The starting design is an 84-residue minibinder that lays two strands and their neighboring loops against a bacterial DNA breaking-rejoining protein, or possibly one domain of it.

Target: MTRLFLSLVAALLAANTVLADDIRTERVRFHKGASSATVEGRIRGYESVDYLLGAREGQLMNVSMATDNRSNYFNVIAPGKTNEAMFIGSISGNQFEGTLPASGDYKIRVYLMRNAARRDEAAKYRLEMIVN

Starting binder: DDKEIEKALLKALKEAEKKFGVKAKLSEKEIIEIFKKNGGDGVLFDVISKDGKTLKVYLEDLTLTKENKFDIYLLDKNKKVLAS

Predicted structure:
Amino acid sequence: MTRLFLSLVAALLAANTVLADDIRTERVRFHKGASSATVEGRIRGYESVDYLLGAREGQLMNVSMATDNRSNYFNVIAPGKTNEAMFIGSISGNQFEGTLPASGDYKIRVYLMRNAARRDEAAKYRLEMIVN
Amino acid sequence: DDKEIEKALLKALKEAEKKFGVKAKLSEKEIIEIFKKNGGDGVLFDVISKDGKTLKVYLEDLTLTKENKFDIYLLDKNKKVLAS
């Protein structure tokens, strides 16, 4: 006999609402049978976007970004971290490859460096994400 | 304004050295000069841990407040993040 214990887990999704810090969140979905996705996006000034990418521990992730602004980078944030990056694009460049340390939603945070953001610069980018 | 940012940078350096138990190889003056050369966005430099390991610290100007504050990262020699 299965007891229906309605988990409160569904209510926790509302707690992920974007705060007033201009971080937008977008879920990345692979097409059926695909292991990669490409998104195009644009940010200006202090805007940033978190691309949520579900993955499992031990998988190999590749993320690369092409951009028209040399101050446009991405960071990779592991599940369970709010802002602590495991990969910092501003020091390592716009290409990440790594074996994943945990299962869950990874945040790929696209942003402009502070001086470019302060100048209200814009970036148009293409982000390719691969999970094997 | 520039002097306030440099003051905040040196404060962040001391916080990183204390928090991670490390010591910068470069002088404060050299770190400031690299920060300026990098356009004032951040500075990456070698540190020595208490057990003699060479690691790296990255101080990045915080992106989006009007405060002069820095994010502080400890990295291994290959720039893998160890702590922040």
């Amino acid at each position: 006999m299965t007891r229906l214990f309605l988990s409160l887990v569904a209510a926790l999704l509302a707690a992920n609402t974007v705060l007033a810090d201009d971080i937008r969140t977008e879920r990345v979905r692979f097409h059926k049978g695909a292991s990669s996705a490409t998104v195009e996006g644009r940010i200006r000034g202090y805007e940033s976007v978190d691309y949520l990418l579900g993955a499992r521990e031990g998988q190999l992730m590749n993320v690369s970004m092409a951009t028209d602004n040399r101050s446009n980078y991405f960071n990779v944030i592991a599940p369970g971290k709010t802002n602590e990056a495991m990969f910092i694009g501003s020091i390592s460049g716009n290409q990440f490859e790594g074996t994943l340390p945990a299962s869950g939603d990874y945040k790929i945070r696209v942003y402009l460096m502070r001086n470019a953001a302060r100048r209200d610069e814009a970036a148009k980018y293409r982000l390719e994400m691969i999970v094997n | 304004d520039d002097k306030e940012i440099e003051k905040a940078l040196l404060k962040a350096l001391k916080e990183a050295e204390k928090k991670f138990g490390v010591k910068a190889k470069l002088s404060e003056k050299e770190i400031i000069e690299i920060f300026k050369k990098n356009g004032g966005d951040g500075v990456l430099f070698d540190v020595i841990s208490k057990d003699g390991k060479t690691l790296k610290v990255y101080l990045e100007d915080l992106t989006l407040t009007k405060e002069n504050k820095f994010d502080i990262y400890l990295l291994d020699k290959n720039k893998k993040v160890l702590a922040s």

The binder's Tyr58, Tyr73 and Val81 gather around the target's Ile88, while its Gly39, Asp41 and Asp61 meet the target's stretch from Met113 to Asn115. All structures and changes in binding described here are computed, not measured. Each mutant is built on the best design so far, the incumbent, and compared with it. Swapped residues are always the binder's, and the residues they touch are the target's.

The first mutant has leucine in place of both Tyr58, a strand residue that packs on Ile88 and Ile91 and hydrogen-bonds to Ser90, and Val81, a loop residue resting on Met86 and Ile88. The predicted reading is a large loss in affinity. No reliable bound arrangement emerges. Losing the tyrosine's ring and hydroxyl may be responsible, but the two swaps cannot be separated.

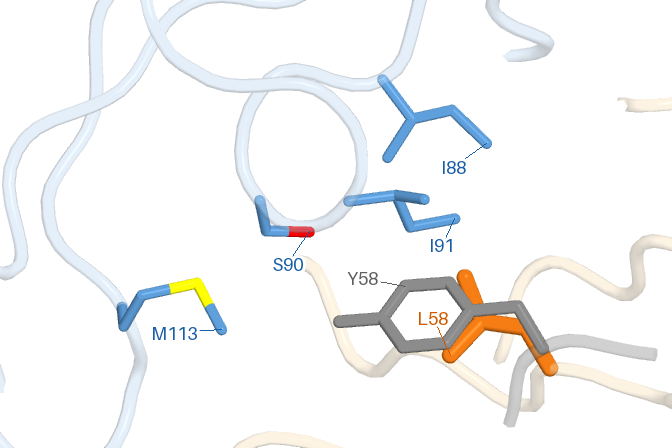
Leucine in place of Tyr58 near the target's Ile88, Ser90 and Ile91, with the old side chain gray, the new one orange and target residues blue. Each close-up shows one of several predicted models, with close polar atoms joined by dashes; the discussion ignores those that don't recur across predictions.

Next, tryptophan stands in place of both Asp41, which lies in a loop against Met113 and Asn115 and bonds to the latter's backbone, and Tyr73, which packs on Ile88 from a strand. Modelled binding falls far short of the incumbent's. The binder cannot be placed with confidence, perhaps because one or both sites lack room for a double ring.

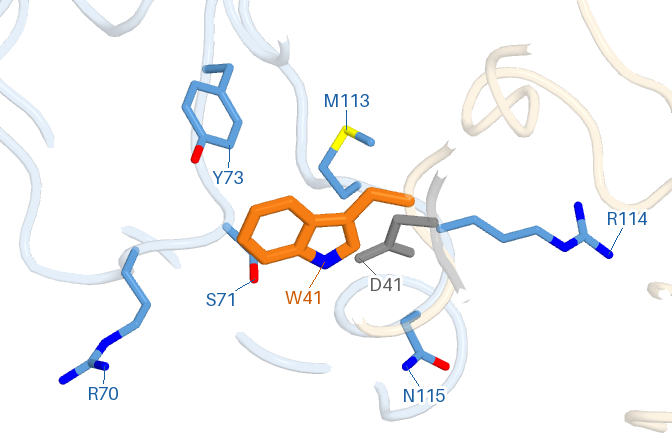
Tryptophan in place of Asp41, with the target's Met113, Arg114 and Asn115.

Methionine in place of Leu64 alters a loop residue that only grazes Tyr46. The binder is expected to hold the target about as firmly. The methionine reaches Ile23, Ser48 and Arg109, and the binder's Thr63 and Lys66 also pick up contacts, yet the added touching brings no evident benefit.

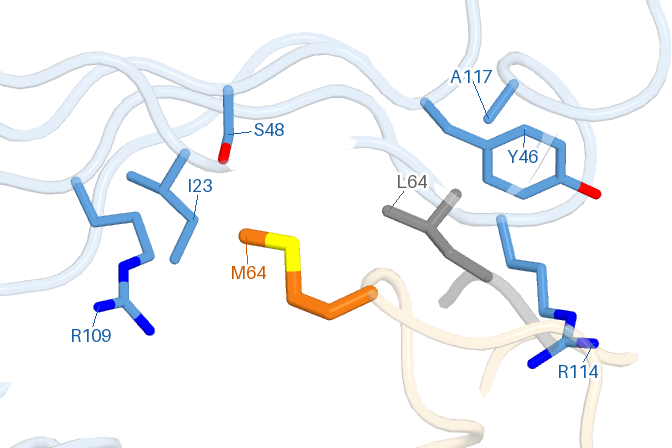
Methionine in place of Leu64, with the target's Ile23, Tyr46, Ser48 and Arg109.

At the end of the chain, lysine in place of Ser84 changes a residue lying against the target's Glu84. This makes an equivalent binder in the prediction. Lysine packs on the same glutamate without forming a salt bridge, so neighboring opposite charges need not pair.

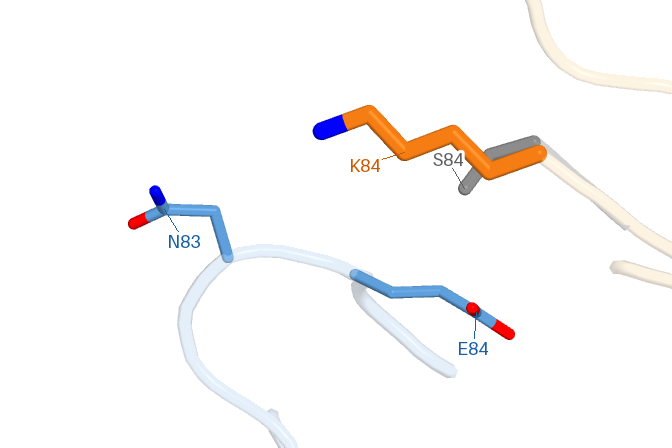
Lysine in place of Ser84, beside the target's Asn83 and Glu84.

Glutamine in place of Tyr73 removes the ring that sits on Ile88. The result is computed to bind far more loosely. No dependable complex is found, which suggests that a flexible amide cannot substitute for the tyrosine's broad face against this hydrophobic side chain.

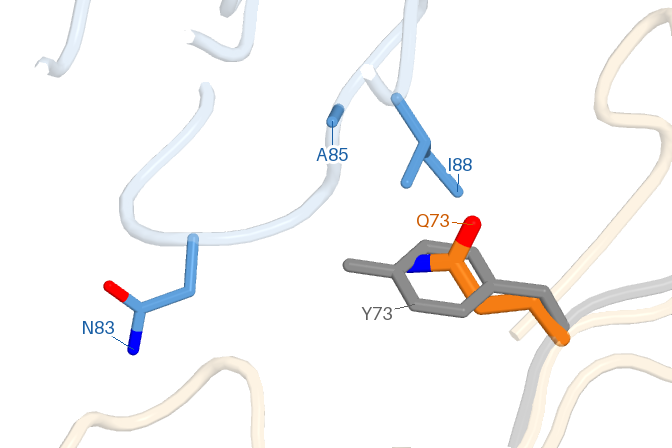
Glutamine in place of Tyr73, with the target's Asn83, Ala85 and Ile88.

Glutamine in place of Glu67 neutralizes a loop residue that brushes Arg114. The forecast flags little effect on affinity. The glutamine keeps no lasting contact, while the binder's Glu60 gains a hydrogen bond to Ser90. The charge at 67 seems to matter little.

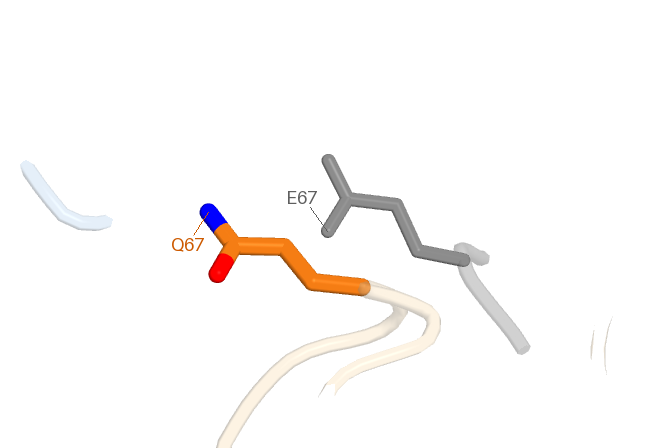
Glutamine in place of Glu67, with no target residue near enough to be drawn.

The following mutant puts arginine in place of Glu60, a strand residue skimming Ile88, Ser90 and Tyr111, and glutamine in place of Leu62, a loop residue with no regular partner. The prediction reads as a steep drop in affinity. Arginine packs on Tyr111 and glutamine stays unengaged. Some hydrogen bonds appear elsewhere, but the binder's Asp41 loses its bond to the Asn115 backbone and its Val81 leaves Ile88. A long cation may disturb the fit, though neither swap is tested alone.

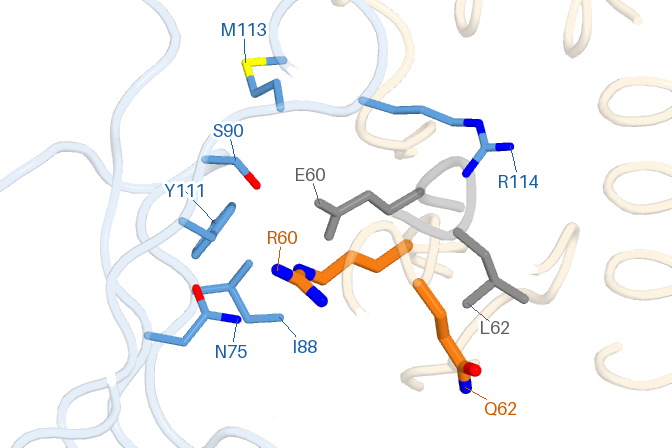
Arginine in place of Glu60 and glutamine in place of Leu62, with the target's Ile88, Ser90, Tyr111 and Arg114.

Another pair brings asparagine in place of Asp61, which packs on Arg114 and forms a salt bridge with it, and tyrosine in place of the unengaged Leu62. In the model, this mutant far outperforms the incumbent, and both swaps are carried forward. Asn61 still packs on Arg114 without the salt bridge, and Tyr62 bonds to that arginine through its backbone. The binder's Glu60 now bonds to Ser90 and its Thr63 settles on Tyr111 and Met113, although its Lys79 releases Ile91. The loop plausibly seats better as a whole, and the credit belongs to the pair.

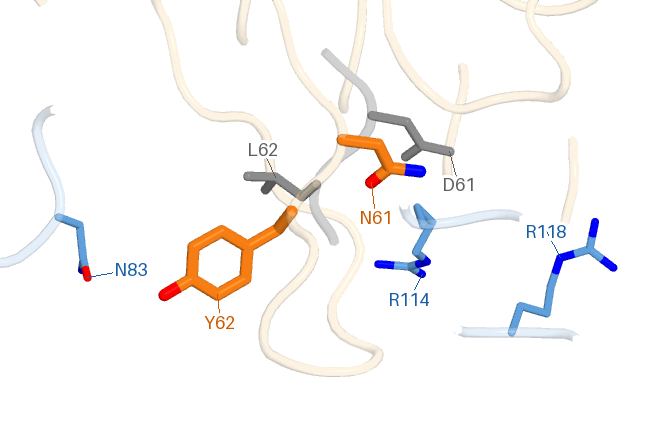
Asparagine in place of Asp61 and tyrosine in place of Leu62, with the target's Asn83, Arg114 and Arg118.

Phenylalanine in place of Lys66 changes a loop residue that packs on Tyr46 and makes a backbone hydrogen bond to Arg114. The binder is predicted to hold the target less firmly. The ring stays on Tyr46, but the backbone bonds to Arg114 from both binder positions 62 and 66 vanish, suggesting that the loop shifts to accommodate it.

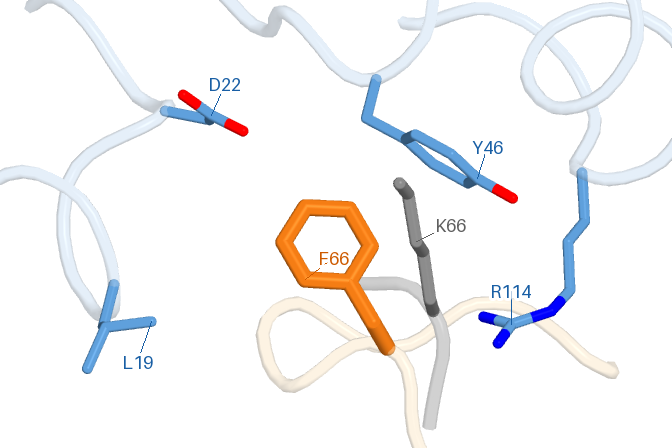
Phenylalanine in place of Lys66, with the target's Tyr46 and Arg114.

Glutamate in place of Tyr58 puts a charge where the ring meets Ile88 and Ile91 and the hydroxyl meets Ser90. Relative to the incumbent, this is a much poorer binder by computation. It docks differently, with Glu58 against Tyr46 and salt-bridged to Arg114 and Arg118. A carboxylate presumably suits the isoleucines badly, and the new ion pairs do not compensate.

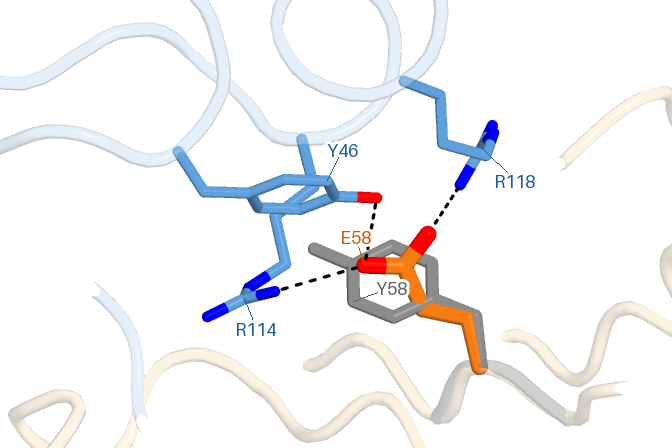
Glutamate in place of Tyr58, with the old binder laid onto the new pose near the target's Tyr46, Arg114 and Arg118.

Lysine in place of Gly40 adds a side chain at a loop position in faint contact with Arg114. The resulting binder is predicted to be looser. Lysine hardly touches the arginine either, but the binder's Glu60 loses Ser90 and Met113, and its Thr63 also leaves Met113. Glycine may permit a backbone shape that keeps these contacts aligned.

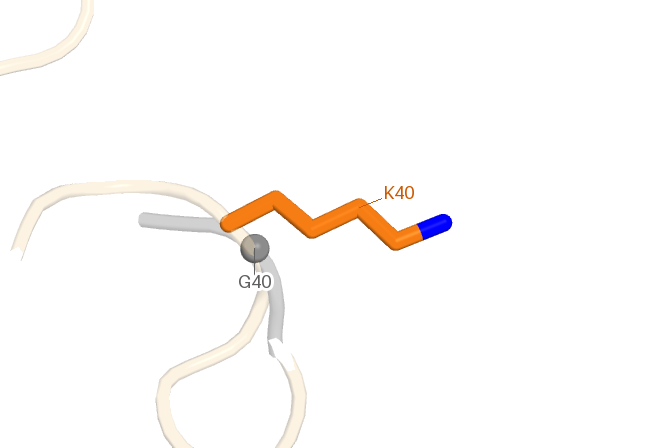
Lysine in place of Gly40, with no target residue within drawing range.

Valine in place of Asp41 removes the carboxylate from a residue that packs on Met113 and bonds to the Asn115 backbone. The calculation flags a large affinity loss. Valine keeps the packing but not the bond, and the binder's Tyr62 and Thr65 lose their backbone bonds to Arg114. A branched, nonpolar side chain appears ill suited to this polar stretch.

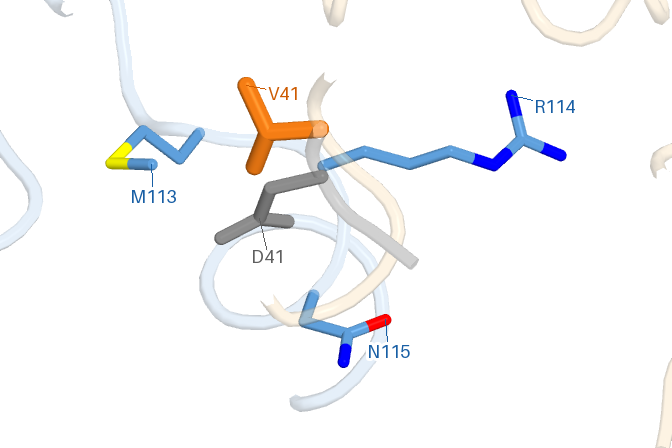
Valine in place of Asp41, with the target's Met113, Arg114 and Asn115.

Glutamate in place of Asp41 lengthens that same partner of Met113 and Asn115 by one carbon. The modelled affinity shows no real difference. Glutamate preserves both interactions and adds packing and another hydrogen bond with Asn115, so the site seems to tolerate extra length in a slender, polar group.

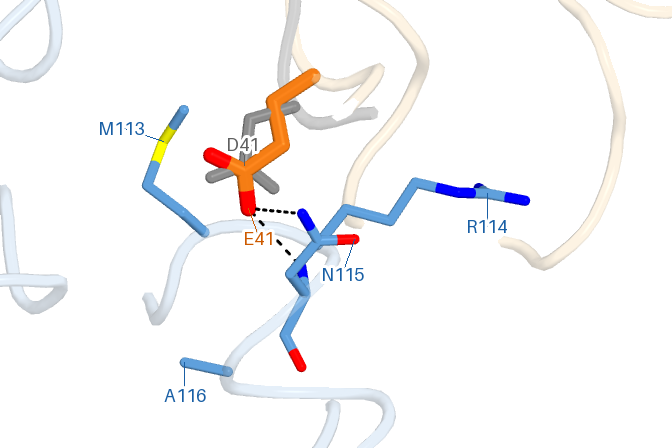
Glutamate in place of Asp41, with the target's Met113, Asn115 and Ala116.

Asparagine in place of Asp41, again beside Met113 and Asn115, comes together with leucine in place of Asn61, which packs on Arg114. Predicted binding parallels the incumbent's. Asn41 stays on Met113 and bonds to the Arg114 backbone instead, while Leu61 scarcely reaches the arginine. The binder's Glu60 and Tyr62 lose contacts, but its Asp2 gains salt bridges to Arg114 and Arg118. Gains and losses may cancel, leaving each swap's effect unknown.

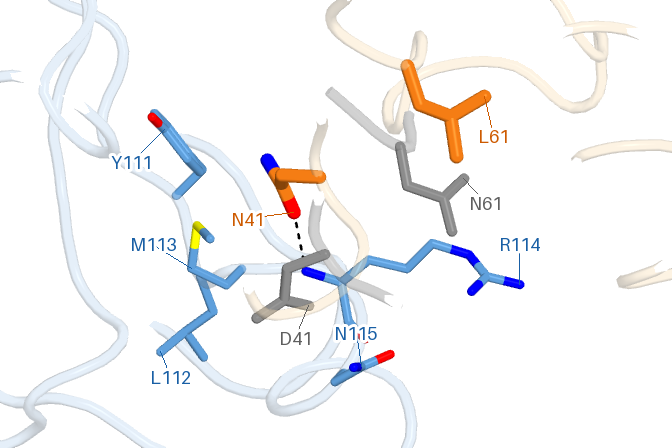
Asparagine in place of Asp41 and leucine in place of Asn61, with the target's Met113, Arg114 and Asn115.

The next mutant carries glutamate in place of Leu64, now resting on Ile23, and asparagine in place of Tyr73, now covering Ala85 and Ile88. It is expected to hold the target much less firmly. Glu64 remains on Ile23, and Asn73 keeps Ile88 but loses Ala85. Both swaps set polar groups against hydrophobic partners, and the earlier glutamine at 73 suggests that losing the ring could suffice.

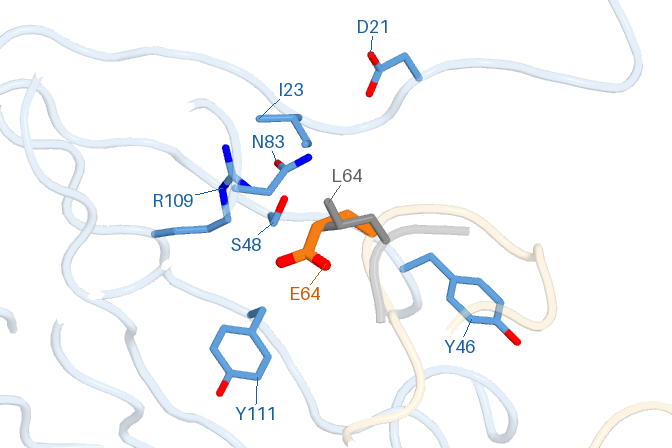
Glutamate in place of Leu64, from the mutant that also has Asn73, with the target's Ile23, Tyr46 and Arg109.

Aspartate in place of Tyr62 changes a residue that meets Arg114 only through its backbone. This makes a better binder in the prediction, and it becomes the incumbent. The backbone bond persists, the binder's Asp41 and Lys79 gain hydrogen bonds to Asn115 and Ile91, and its Asn68 loses one to Arg114. The tyrosine ring is evidently dispensable, but the new side chain makes no contact that explains the gain.

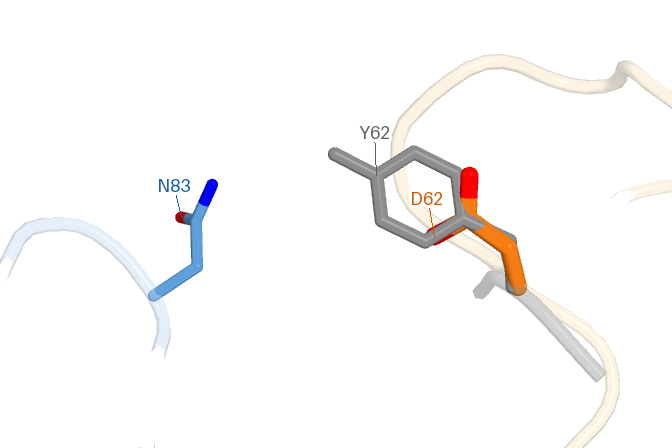
Aspartate in place of Tyr62, near the target's Asn83.

Valine in place of Tyr58 shortens the side chain spanning Ile88, Ser90 and Ile91. The mutant is computed to be a far looser binder. Valine reaches only Ile91, and the binder's Asp41 and Lys79 give up their newly gained bonds. Hydrophobicity alone seems insufficient here without tyrosine's reach and hydroxyl.

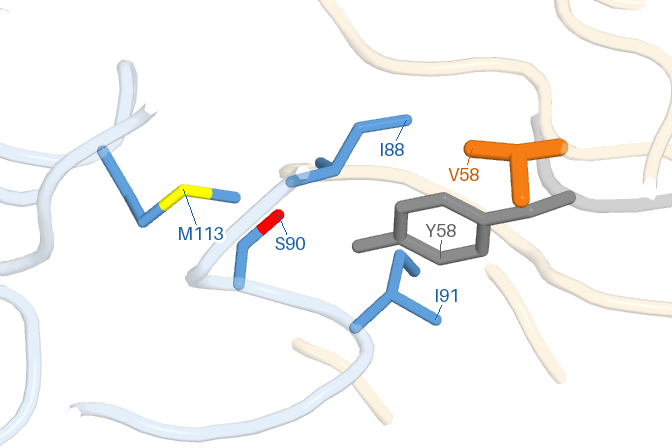
Valine in place of Tyr58, with the target's Ile88, Ser90 and Ile91.

Glutamine in place of Glu60 neutralizes a residue that now bonds to Ser90 and packs on Met113. The forecast flags an affinity gain, and the swap is kept. Gln60 leaves Met113 but hydrogen-bonds to both Ser90 and Tyr111, despite a couple of lost contacts elsewhere. An amide can donate as well as accept hydrogen bonds, which may suit a position between two hydroxyls.

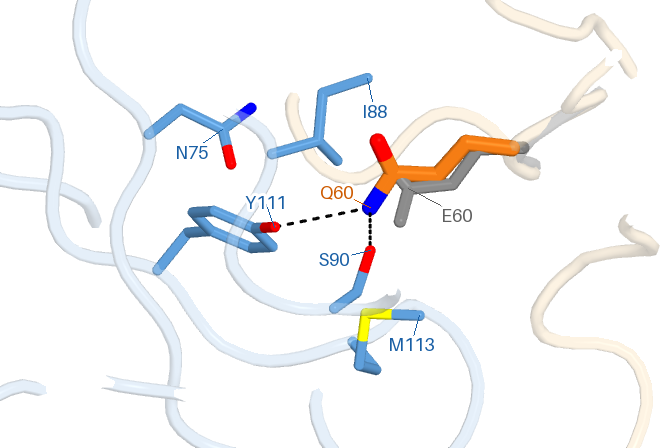
Glutamine in place of Glu60, with the target's Ser90, Tyr111 and Met113.

Histidine in place of Asp41 brings a ring to the position that packs on Met113 and bonds to the Asn115 backbone. The predicted reading is a large loss in affinity. Histidine packs on Tyr111 and Met113 and bonds to the Arg114 backbone, while the binder's Gln60, Asn61 and Thr63 each lose a contact. The ring probably crowds these neighbors.

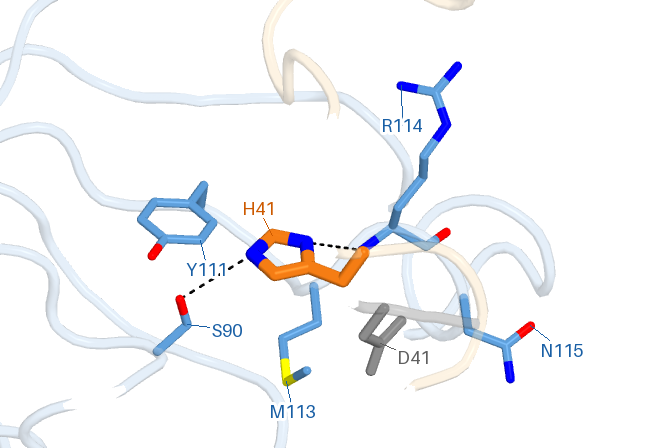
Histidine in place of Asp41, with the target's Tyr111, Met113, Arg114 and Asn115.

The best design overall has glutamine in place of Glu60, asparagine in place of Asp61 and aspartate in place of Leu62. It is predicted to bind far better than the start, with a confidently modelled interface.

Final binder: DDKEIEKALLKALKEAEKKFGVKAKLSEKEIIEIFKKNGGDGVLFDVISKDGKTLKVYLQNDTLTKENKFDIYLLDKNKKVLAS

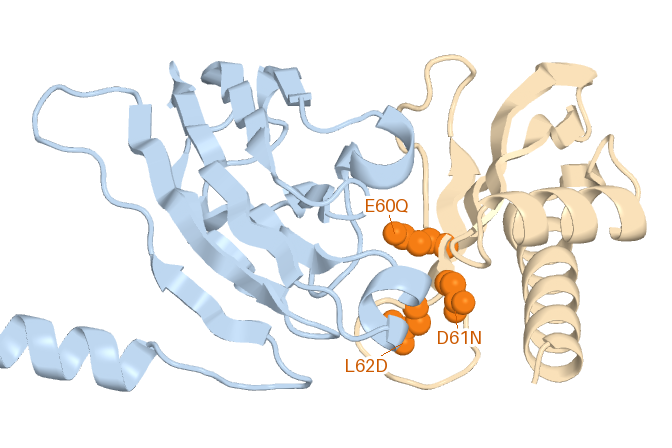
The whole final complex, with the target pale blue, the binder pale orange and the side chains that differ from the start as orange spheres.

For this target, the predictions favor tyrosines at binder positions 58 and 73. The first spans the target's Ile88 and Ile91 and bonds to Ser90, and the second covers Ala85 and Ile88. The binder's Leu75, Lys79 and Val81 complete the packing on this largely hydrophobic patch. Every mutant lacking either tyrosine fares much worse in the models.

Beside that patch, the predictions favor polar recognition: glutamine at binder position 60 between the target's Ser90 and Tyr111, and asparagine at 61 with aspartate at 62 by its Arg114. That arginine is held mainly by the backbone of binder residues 62, 65, 66 and 67, so loop shape appears to count for more than a salt bridge. Glycine at 40 and lysine at 66 are best retained, and position 41 prefers a slim polar side chain such as aspartate or glutamate against the target's Met113 and Asn115.

The changes to avoid are valine or a ring at 41, lysine at 40, phenylalanine at 66 and, less certainly, arginine at 60. Methionine at 64, glutamine at 67 and lysine at 84 are tolerated, but bring no predicted gain in binding.